Engineer: The target is a DUF2188 domain-containing protein from Caulobacterales: MDVEKPTAMQIIVAWRDNKWVVLRNTTEVGAYAYRMHAMDMARTLSAEAQADGLECYMLVREQNGRWEEYPCPKP

The starting antibody Fv, numbered sequentially along each chain (H: heavy, L: light, target residues unprefixed), is: VH: EVQLVQSGAEVKKPGSSVKVSCKASGYTSARAVFHWVRQAPGQGLEWIGEILTSNGLTNYNQKFKDRATLTVDKSTSTAYMELSSLRSEDTAVYYCARSEIKRGSFPNFDIWGQGTLVTVSS VL: DIQMTQSPSSVSASVGDRVTITCKASQGDDDNLAWYQQKPGKSPKLLIYAAGNLQSGVPSRFSDSGSGTDFTLTISSLQPEDFATYFCQQSYDSINTFGGGTKVEIK

Predicted starting complex, target first:
């Protein structure tokens, strides 16, 4: 089994190279100095997913390198 | 039951590039992360970088950032590591390894490929 | 940059001995450390992850302890199959760093 095709929007918020990067699926949509600004973008993406009727999930890589998983924020 | 199978040994001249493949047999989840780790003869393990399978997000060891390129082909479940401007000190066994993103966890490498010997000599 | 200092670089011990290997990180988090075993000619094998969690199939004679920047792997009663090189690994700031390794040799 070589490929799984997700039916949901994946939101990534990750600490990389001293910035918080935000990805929607495979597309980087922003990079921020502060976590809360990255999370604001994630909320915007979540609202877009809901408006399009897509399920979504959010993976966050914290500054210390730990991964967390959250349900997408509700508007 | 997931196995990582790497491409065969390579002999390269200084200044050239090498591209090593790592094919995952079995299911590859959206939370899978491929890592590349090398080991020079008689030496320890050195992490090169990682790539998230689902989106291609990469992180590199600063030592390799200018010379290493990690890619993934999701349709074939194959990760690639390309290392350019090879030098004799790049002679090593190159491993791919997998971690899986789990809530509240740090990466750990629970599955390893068999290794690919890359020899750089003139 | 994260630096991992692993000691000793080698140890000679007899079957049944208690063997202790230490790793010191330049920065720390209590649960971001893993330990690996590597036998000659083989790929590394995960022993302990997330500080104190034994990987499935790993004998209970393996344990770790530590906090902050100082961590210890203990083999409580060395067996012949434990002859191998051991590595610690820390994930911090999205970078993974291995210790230099400790070769455990049977006297």

Analyst: Every structure and binding effect here is a computed prediction, not a measurement.

Engineer: The first step is H:N55L+H:I101M+H:R103V. Is predicted binding stronger or weaker?

Analyst: Weaker, so the start remains the working design. In CDR-H2, H:N55 hydrogen-bonds to Q10 and rests against L23 and T26. Leucine contacts I12 and L23 but cannot form that bond. In CDR-H3, H:M101 keeps isoleucine's contact with W67 but loses L59, while H:V103 settles against E69, which the arginine only grazed. Despite a few gains elsewhere, the H:R31 salt bridge to E69 and the H:S54 bond to Q10 also disappear. No single mutation can be blamed.

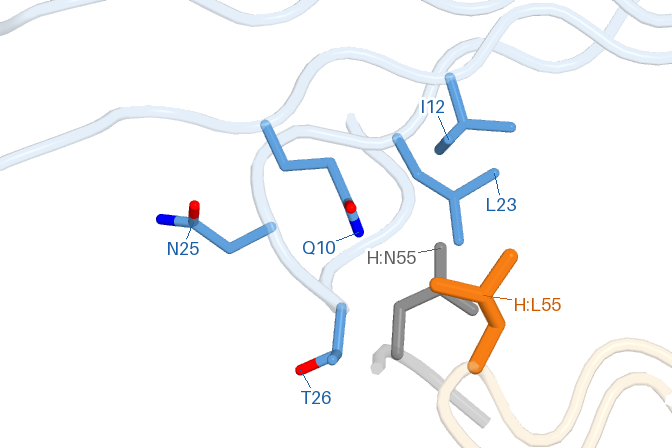
H:N55L near Q10, I12, L23, N25 and T26, with the old side chain gray, the new one orange and target residues blue. The close-ups each come from a single predicted structure, whose polar contacts are dashed; the discussion ignores those that don't recur across predictions.

Engineer: Does modelled binding rise after H:R103Y?

Analyst: No, it falls sharply, and the arginine stays. Both side chains only brush the target around E68 and E69, but with tyrosine the neighbouring H:G104 loses its backbone hydrogen bond to W67. A positive charge may suit those two glutamates, or the ring may disturb how CDR-H3 lies along the target's strand.

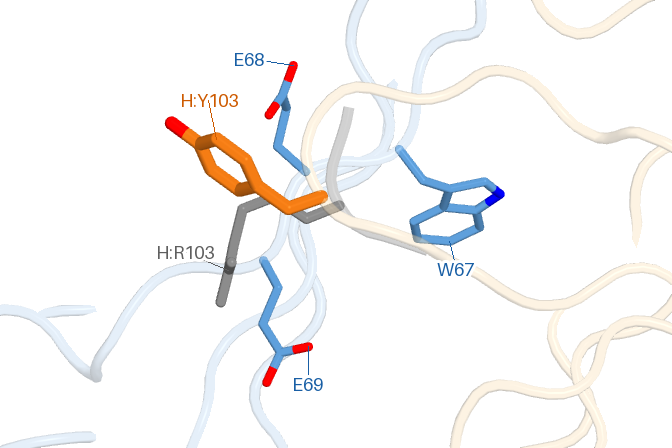
H:R103Y beside target W67, E68 and E69.

Engineer: Is H:G104N expected to reduce binding?

Analyst: No, predicted binding holds, though the mutation is not carried forward. Asparagine retains glycine's backbone bonds to W67 and E68, and reaches R66 through its side chain instead of its backbone. There seems to be room for a side chain here, with little to gain from this one.

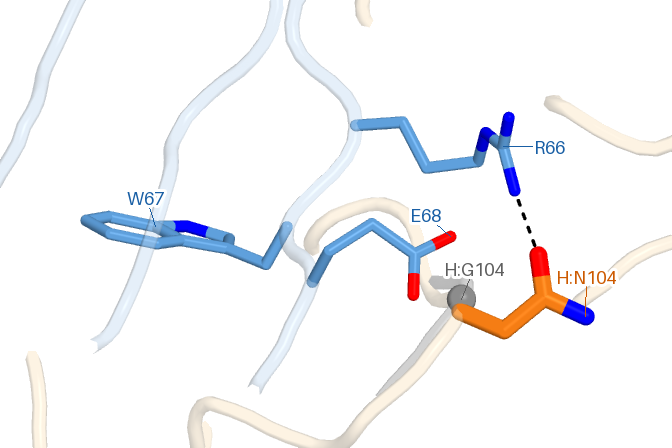
H:G104N with target R66, W67 and E68.

Engineer: Does L:Y92E raise, lower or preserve computed binding?

Analyst: It lowers it, so the tyrosine remains. This CDR-L3 ring lies against N64, which glutamate hardly reaches. The bonds from L:D93 and L:S94 to W15 vanish, as does the one from H:G104 to E68. The ring probably helps position its loop as well as making its own contact.

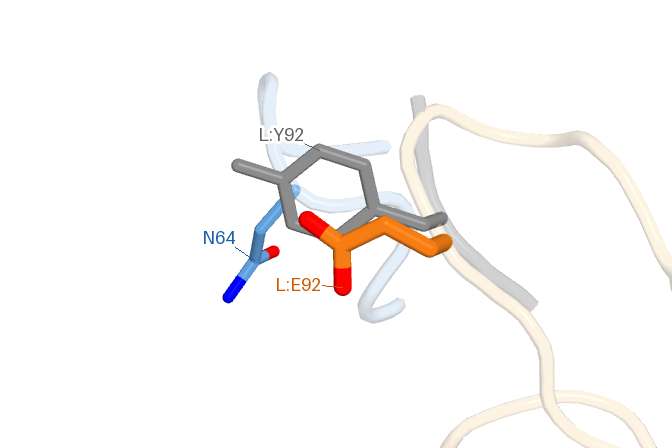
L:Y92E next to target N64.

Engineer: Is H:S105A predicted to be a poorer binder than the working design?

Analyst: Yes, a poorer one, and it is set aside. Serine and alanine make the same backbone hydrogen bond from CDR-H3 to W67, so the contacts do not explain why removing the hydroxyl matters.

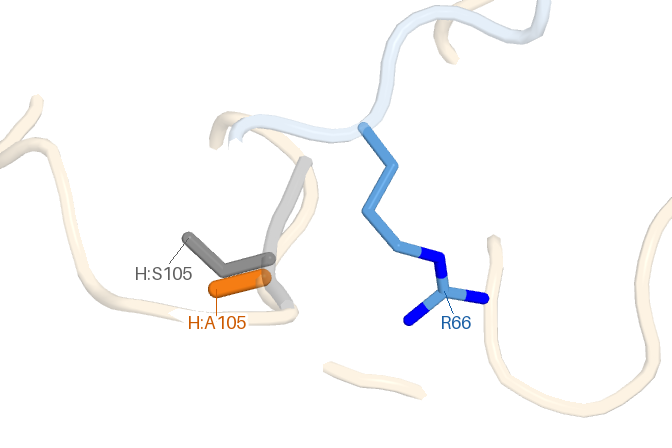
H:S105A near target R66.

Engineer: Which word fits modelled binding after H:S54G+H:I101L+H:K102R: stronger or weaker?

Analyst: Weaker, by a wide margin, and none is kept. Beforehand, H:S54 bonds to Q10, H:I101 sits against L59 and W67, and H:K102 skims W67. The variant cannot be placed reliably on the target, so its contacts are unknown. Losing a hydroxyl or changing the branching of a hydrophobic side chain could matter, but this step does not separate the three mutations.

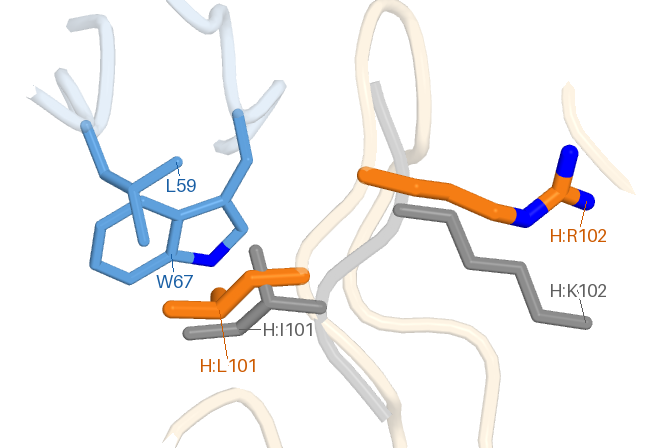
H:I101L and H:K102R with target L59 and W67.

Engineer: Does predicted binding rise with L:D29H?

Analyst: No, it falls, and the aspartate stays. From CDR-L1 it hydrogen-bonds to N64 in a target loop, whereas histidine finds no lasting contact. A carboxylate is a good acceptor for an asparagine amide, so the missing bond is a plausible cause.

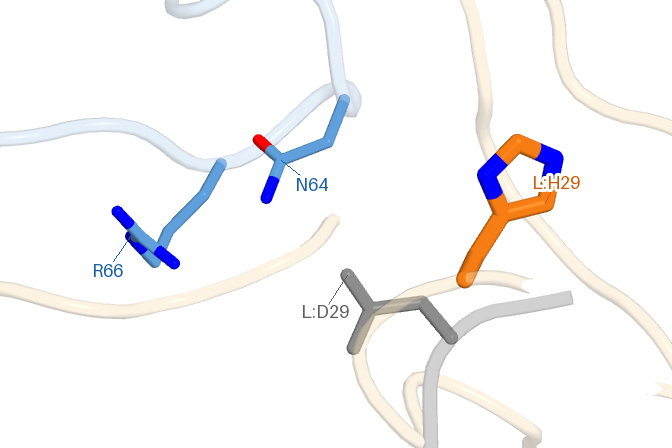
L:D29H near target N64 and R66.

Engineer: Does L:D31L reduce computed binding?

Analyst: No, it increases it, and L:D31L enters the working design. The aspartate's salt bridge with R66 is lost, and leucine has no stable target contact. However, neighbouring L:D30 now bonds to N64 through both backbone and side chain, and H:R31 meets L59, although H:G104 loses its bond to E68. The benefit looks indirect, perhaps from CDR-L1 settling differently.

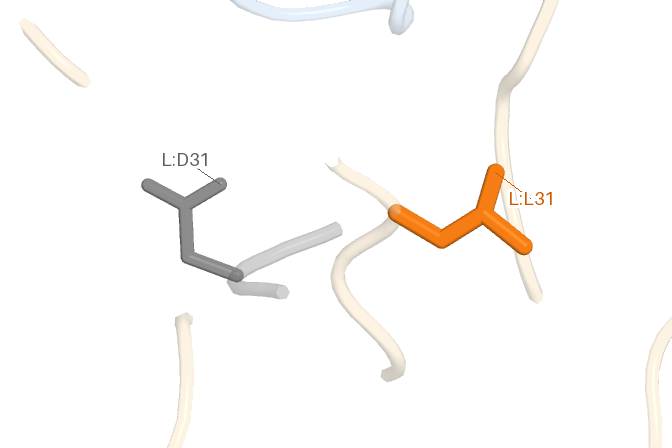
L:D31L, with the old binder laid onto the new pose and no target residue close enough to draw.

Engineer: Would H:F106Y raise, lower or preserve predicted binding?

Analyst: It preserves it, and the working design keeps phenylalanine. Either ring in this CDR-H3 position covers N64, G65 and R66, so the hydroxyl appears to add little. L:D30 loses its backbone bond to N64 without evident cost.

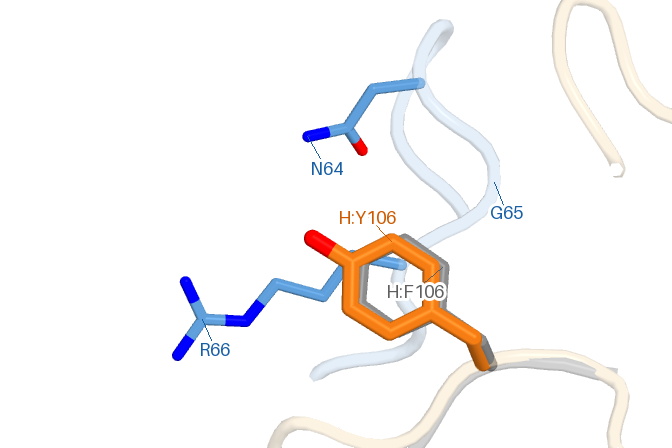
H:F106Y against target N64, G65 and R66.

Engineer: Is H:T58Q+H:R103F+H:F106Y modelled as a poorer binder than the working design?

Analyst: Yes, far poorer, so it is dropped. H:Q58 keeps threonine's backbone bond from CDR-H2 to R16. H:F103, like arginine, only grazes W67, E68 and E69, while H:Y106 gains a bond to N64 and leaves G65. Elsewhere, H:L52 comes off W67, H:R31 comes off L59, and L:D30 loses its backbone bond to N64. Since H:F106Y alone is neutral and H:R103Y is very costly, suspicion falls on replacing H:R103, though that mutation is not isolated here.

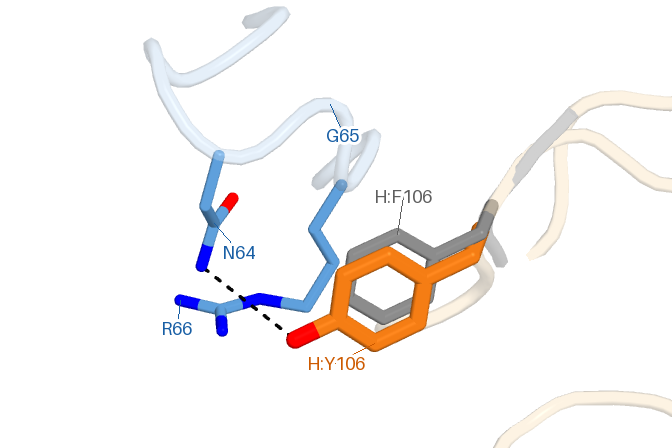
H:F106Y in the triple variant, with target N64, G65 and R66.

Engineer: For H:A30T+H:S99Q+L:S91L, is expected binding stronger or weaker?

Analyst: Stronger, and all three join the working design. Each replaces a small residue that had little or no target contact. In CDR-H1, H:T30 bonds to Y57 through its hydroxyl and to Q10 through its backbone. L:L91 lies against G65 and R66, while H:Q99 just reaches W67.

The pose also shifts. H:G104 and H:S105 give up their backbone pairing with W67, which now has H:V33 against it and a hydrogen bond with H:E50. H:R31 trades packing against L59 for E69. The larger side chains may fill the interface better, but the credit belongs to the set.

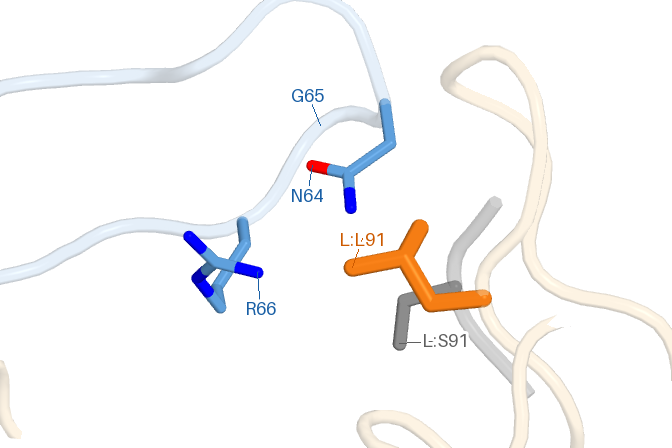
L:S91L near target N64, G65 and R66, with the old binder laid onto the new pose.

Engineer: Does computed binding rise after H:K102R+L:D30R+L:D93N?

Analyst: No, it falls, and the working design stands. H:R102 keeps the backbone pairing that lysine now makes with E69. Neither L:D30 nor its replacement holds a target contact in this pose, and L:N93 brushes Q63 and N64 as aspartate does. The binder becomes more positive, but the contacts offer no explanation.

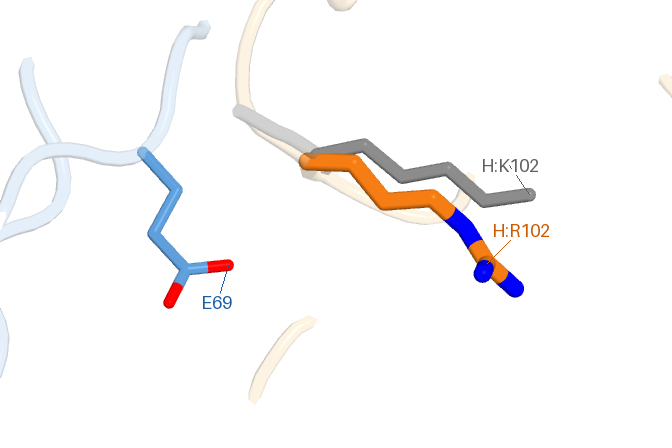
H:K102R beside target E69.

Engineer: Does H:N55A+H:F106Y+L:N32D reduce modelled binding?

Analyst: No, it holds, and the set is not adopted. H:A55 still touches T26 but loses asparagine's contact with L23 and its bond to the N25 backbone. H:T30 loses its bonds to Q10 and Y57, and H:R103 its packing against E69. Meanwhile, H:Y106 stays on R66, and L:D32 forms a salt bridge with that arginine, which the asparagine scarcely reached. The new charge pair may offset the losses.

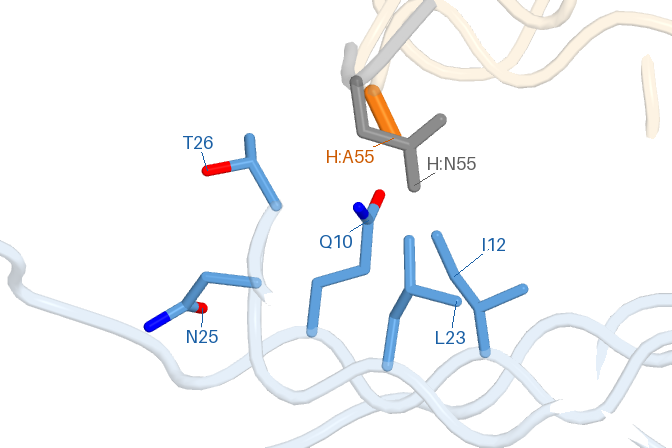
H:N55A among target Q10, I12, L23, N25 and T26.

Engineer: Does H:E50I raise, lower or preserve predicted binding?

Analyst: It lowers it greatly, so the glutamate stays. This CDR-H2 residue forms a salt bridge with R61 and a hydrogen bond with W67. Isoleucine can make neither and merely skims W67. H:T58 also loses its bonds to R16, and H:R103 its packing against E69. The carboxylate seems to be an anchor that supports other contacts.

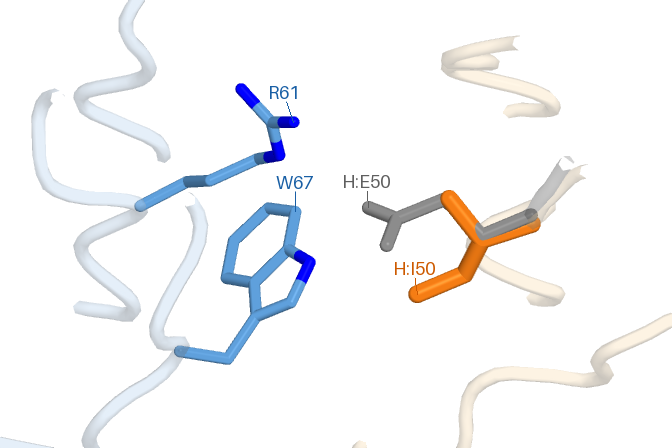
H:E50I with target R61 and W67.

Engineer: Is H:Q99V expected to bind more poorly than the working design?

Analyst: Yes, more poorly, and glutamine is retained. Its light touch on W67 from the base of CDR-H3 disappears with valine. H:S105 and H:P107 gain contacts with R66, and L:S94 with the Q63 backbone, but H:T30 loses Q10 and Y57, and H:N55 leaves L23. This position may influence how the whole binder sits.

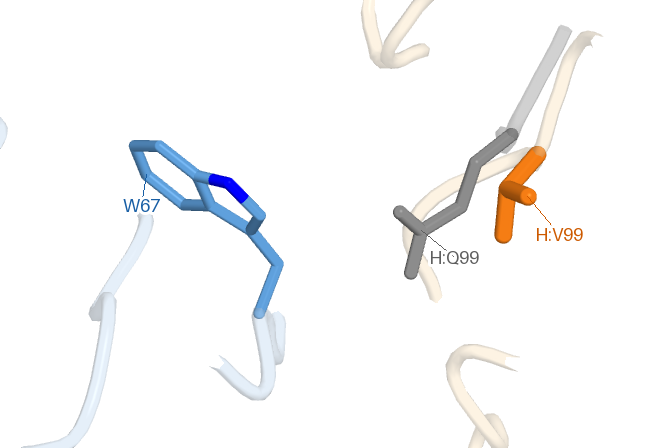
H:Q99V near target W67.

Engineer: With H:R31K+H:I101N+H:K102L, is computed binding stronger or weaker?

Analyst: Much weaker, and all three are discarded. In the working design, H:R31 rests on Y57 and forms a salt bridge with E69, H:I101 lies across L59, W67, E68 and E69, and H:K102 pairs its backbone with E69. The variant has no trustworthy pose to compare. A polar amide probably suits L59 and W67 poorly, but any of these mutations could contribute.

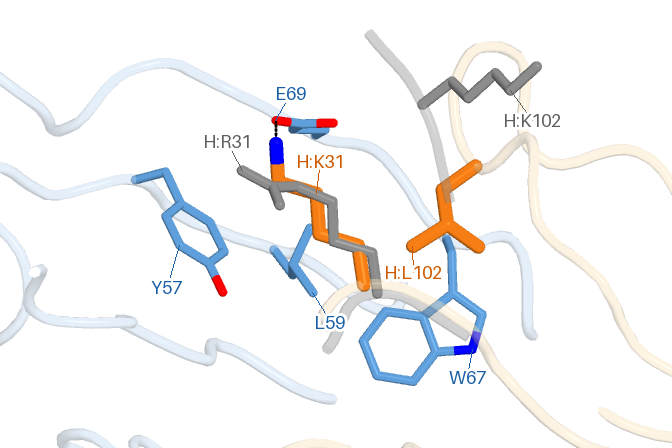
H:R31K and H:K102L with target Y57, L59, W67 and E69.

Engineer: Does modelled binding rise after L:S94R?

Analyst: No, it falls, so the serine stays. Arginine keeps the backbone pairing with N64 but loses the hydroxyl's bond to the Q63 backbone. H:L57 and H:T58 also exchange their contacts with R16 for ones with R61. A small hydrogen-bond donor seems to fit this loop better than a long, charged one.

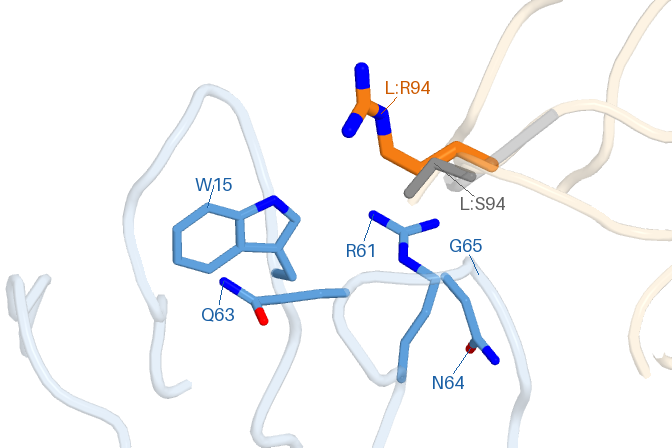
L:S94R near target W15, R61, Q63, N64 and G65.

Engineer: Which design is best overall?

Analyst: The one carrying L:D31L+H:A30T+H:S99Q+L:S91L. It is predicted to bind far better than the start, with a confidently modelled interface: VH: EVQLVQSGAEVKKPGSSVKVSCKASGYTSTRAVFHWVRQAPGQGLEWIGEILTSNGLTNYNQKFKDRATLTVDKSTSTAYMELSSLRSEDTAVYYCARQEIKRGSFPNFDIWGQGTLVTVSS VL: DIQMTQSPSSVSASVGDRVTITCKASQGDDLNLAWYQQKPGKSPKLLIYAAGNLQSGVPSRFSDSGSGTDFTLTISSLQPEDFATYFCQQLYDSINTFGGGTKVEIK

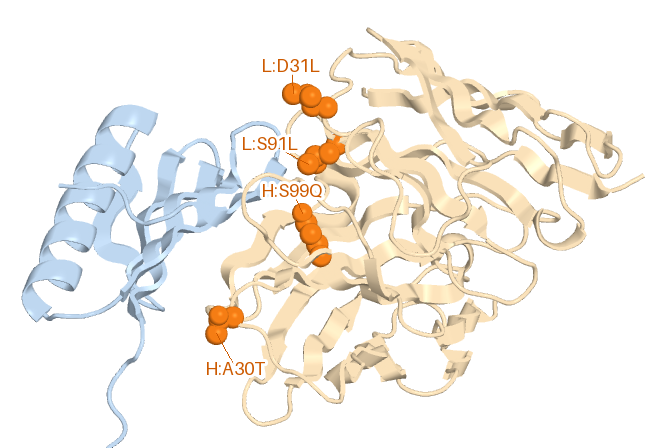
The final complex, with the target pale blue, the binder pale orange and the side chains that differ from the start as orange spheres.

Engineer: What does this target want from a binder?

Analyst: The predictions favor hydrophobic cover over the strand residues I12, L59 and W67, shared among H:V33, H:L52 and H:I101, with complementary charges around it. The clearest case is an acid at H:50 facing R61. Arginines at H:31 and H:103 pair with E69, though the evidence for H:R31, like that for H:I101, comes from contacts and combined mutations.

Toward the edges, they favor small polar groups: H:T30 and H:S54 near Q10, H:T58 at R16 and L:S94 at Q63. They also favor glutamine over valine at H:99 and leucine over aspartate at L:31. L:L91, adopted as part of a set, covers G65 and R66, and either phenylalanine or tyrosine serves at H:106.

They argue against a hydrophobic replacement for H:E50, an aromatic ring at H:103 and arginine at L:94. In the starting pose, they also disfavor glutamate at L:92, histidine at L:29 and alanine at H:105. Every combination that replaces H:I101 is predicted to bind worse, so isoleucine is the safer choice there.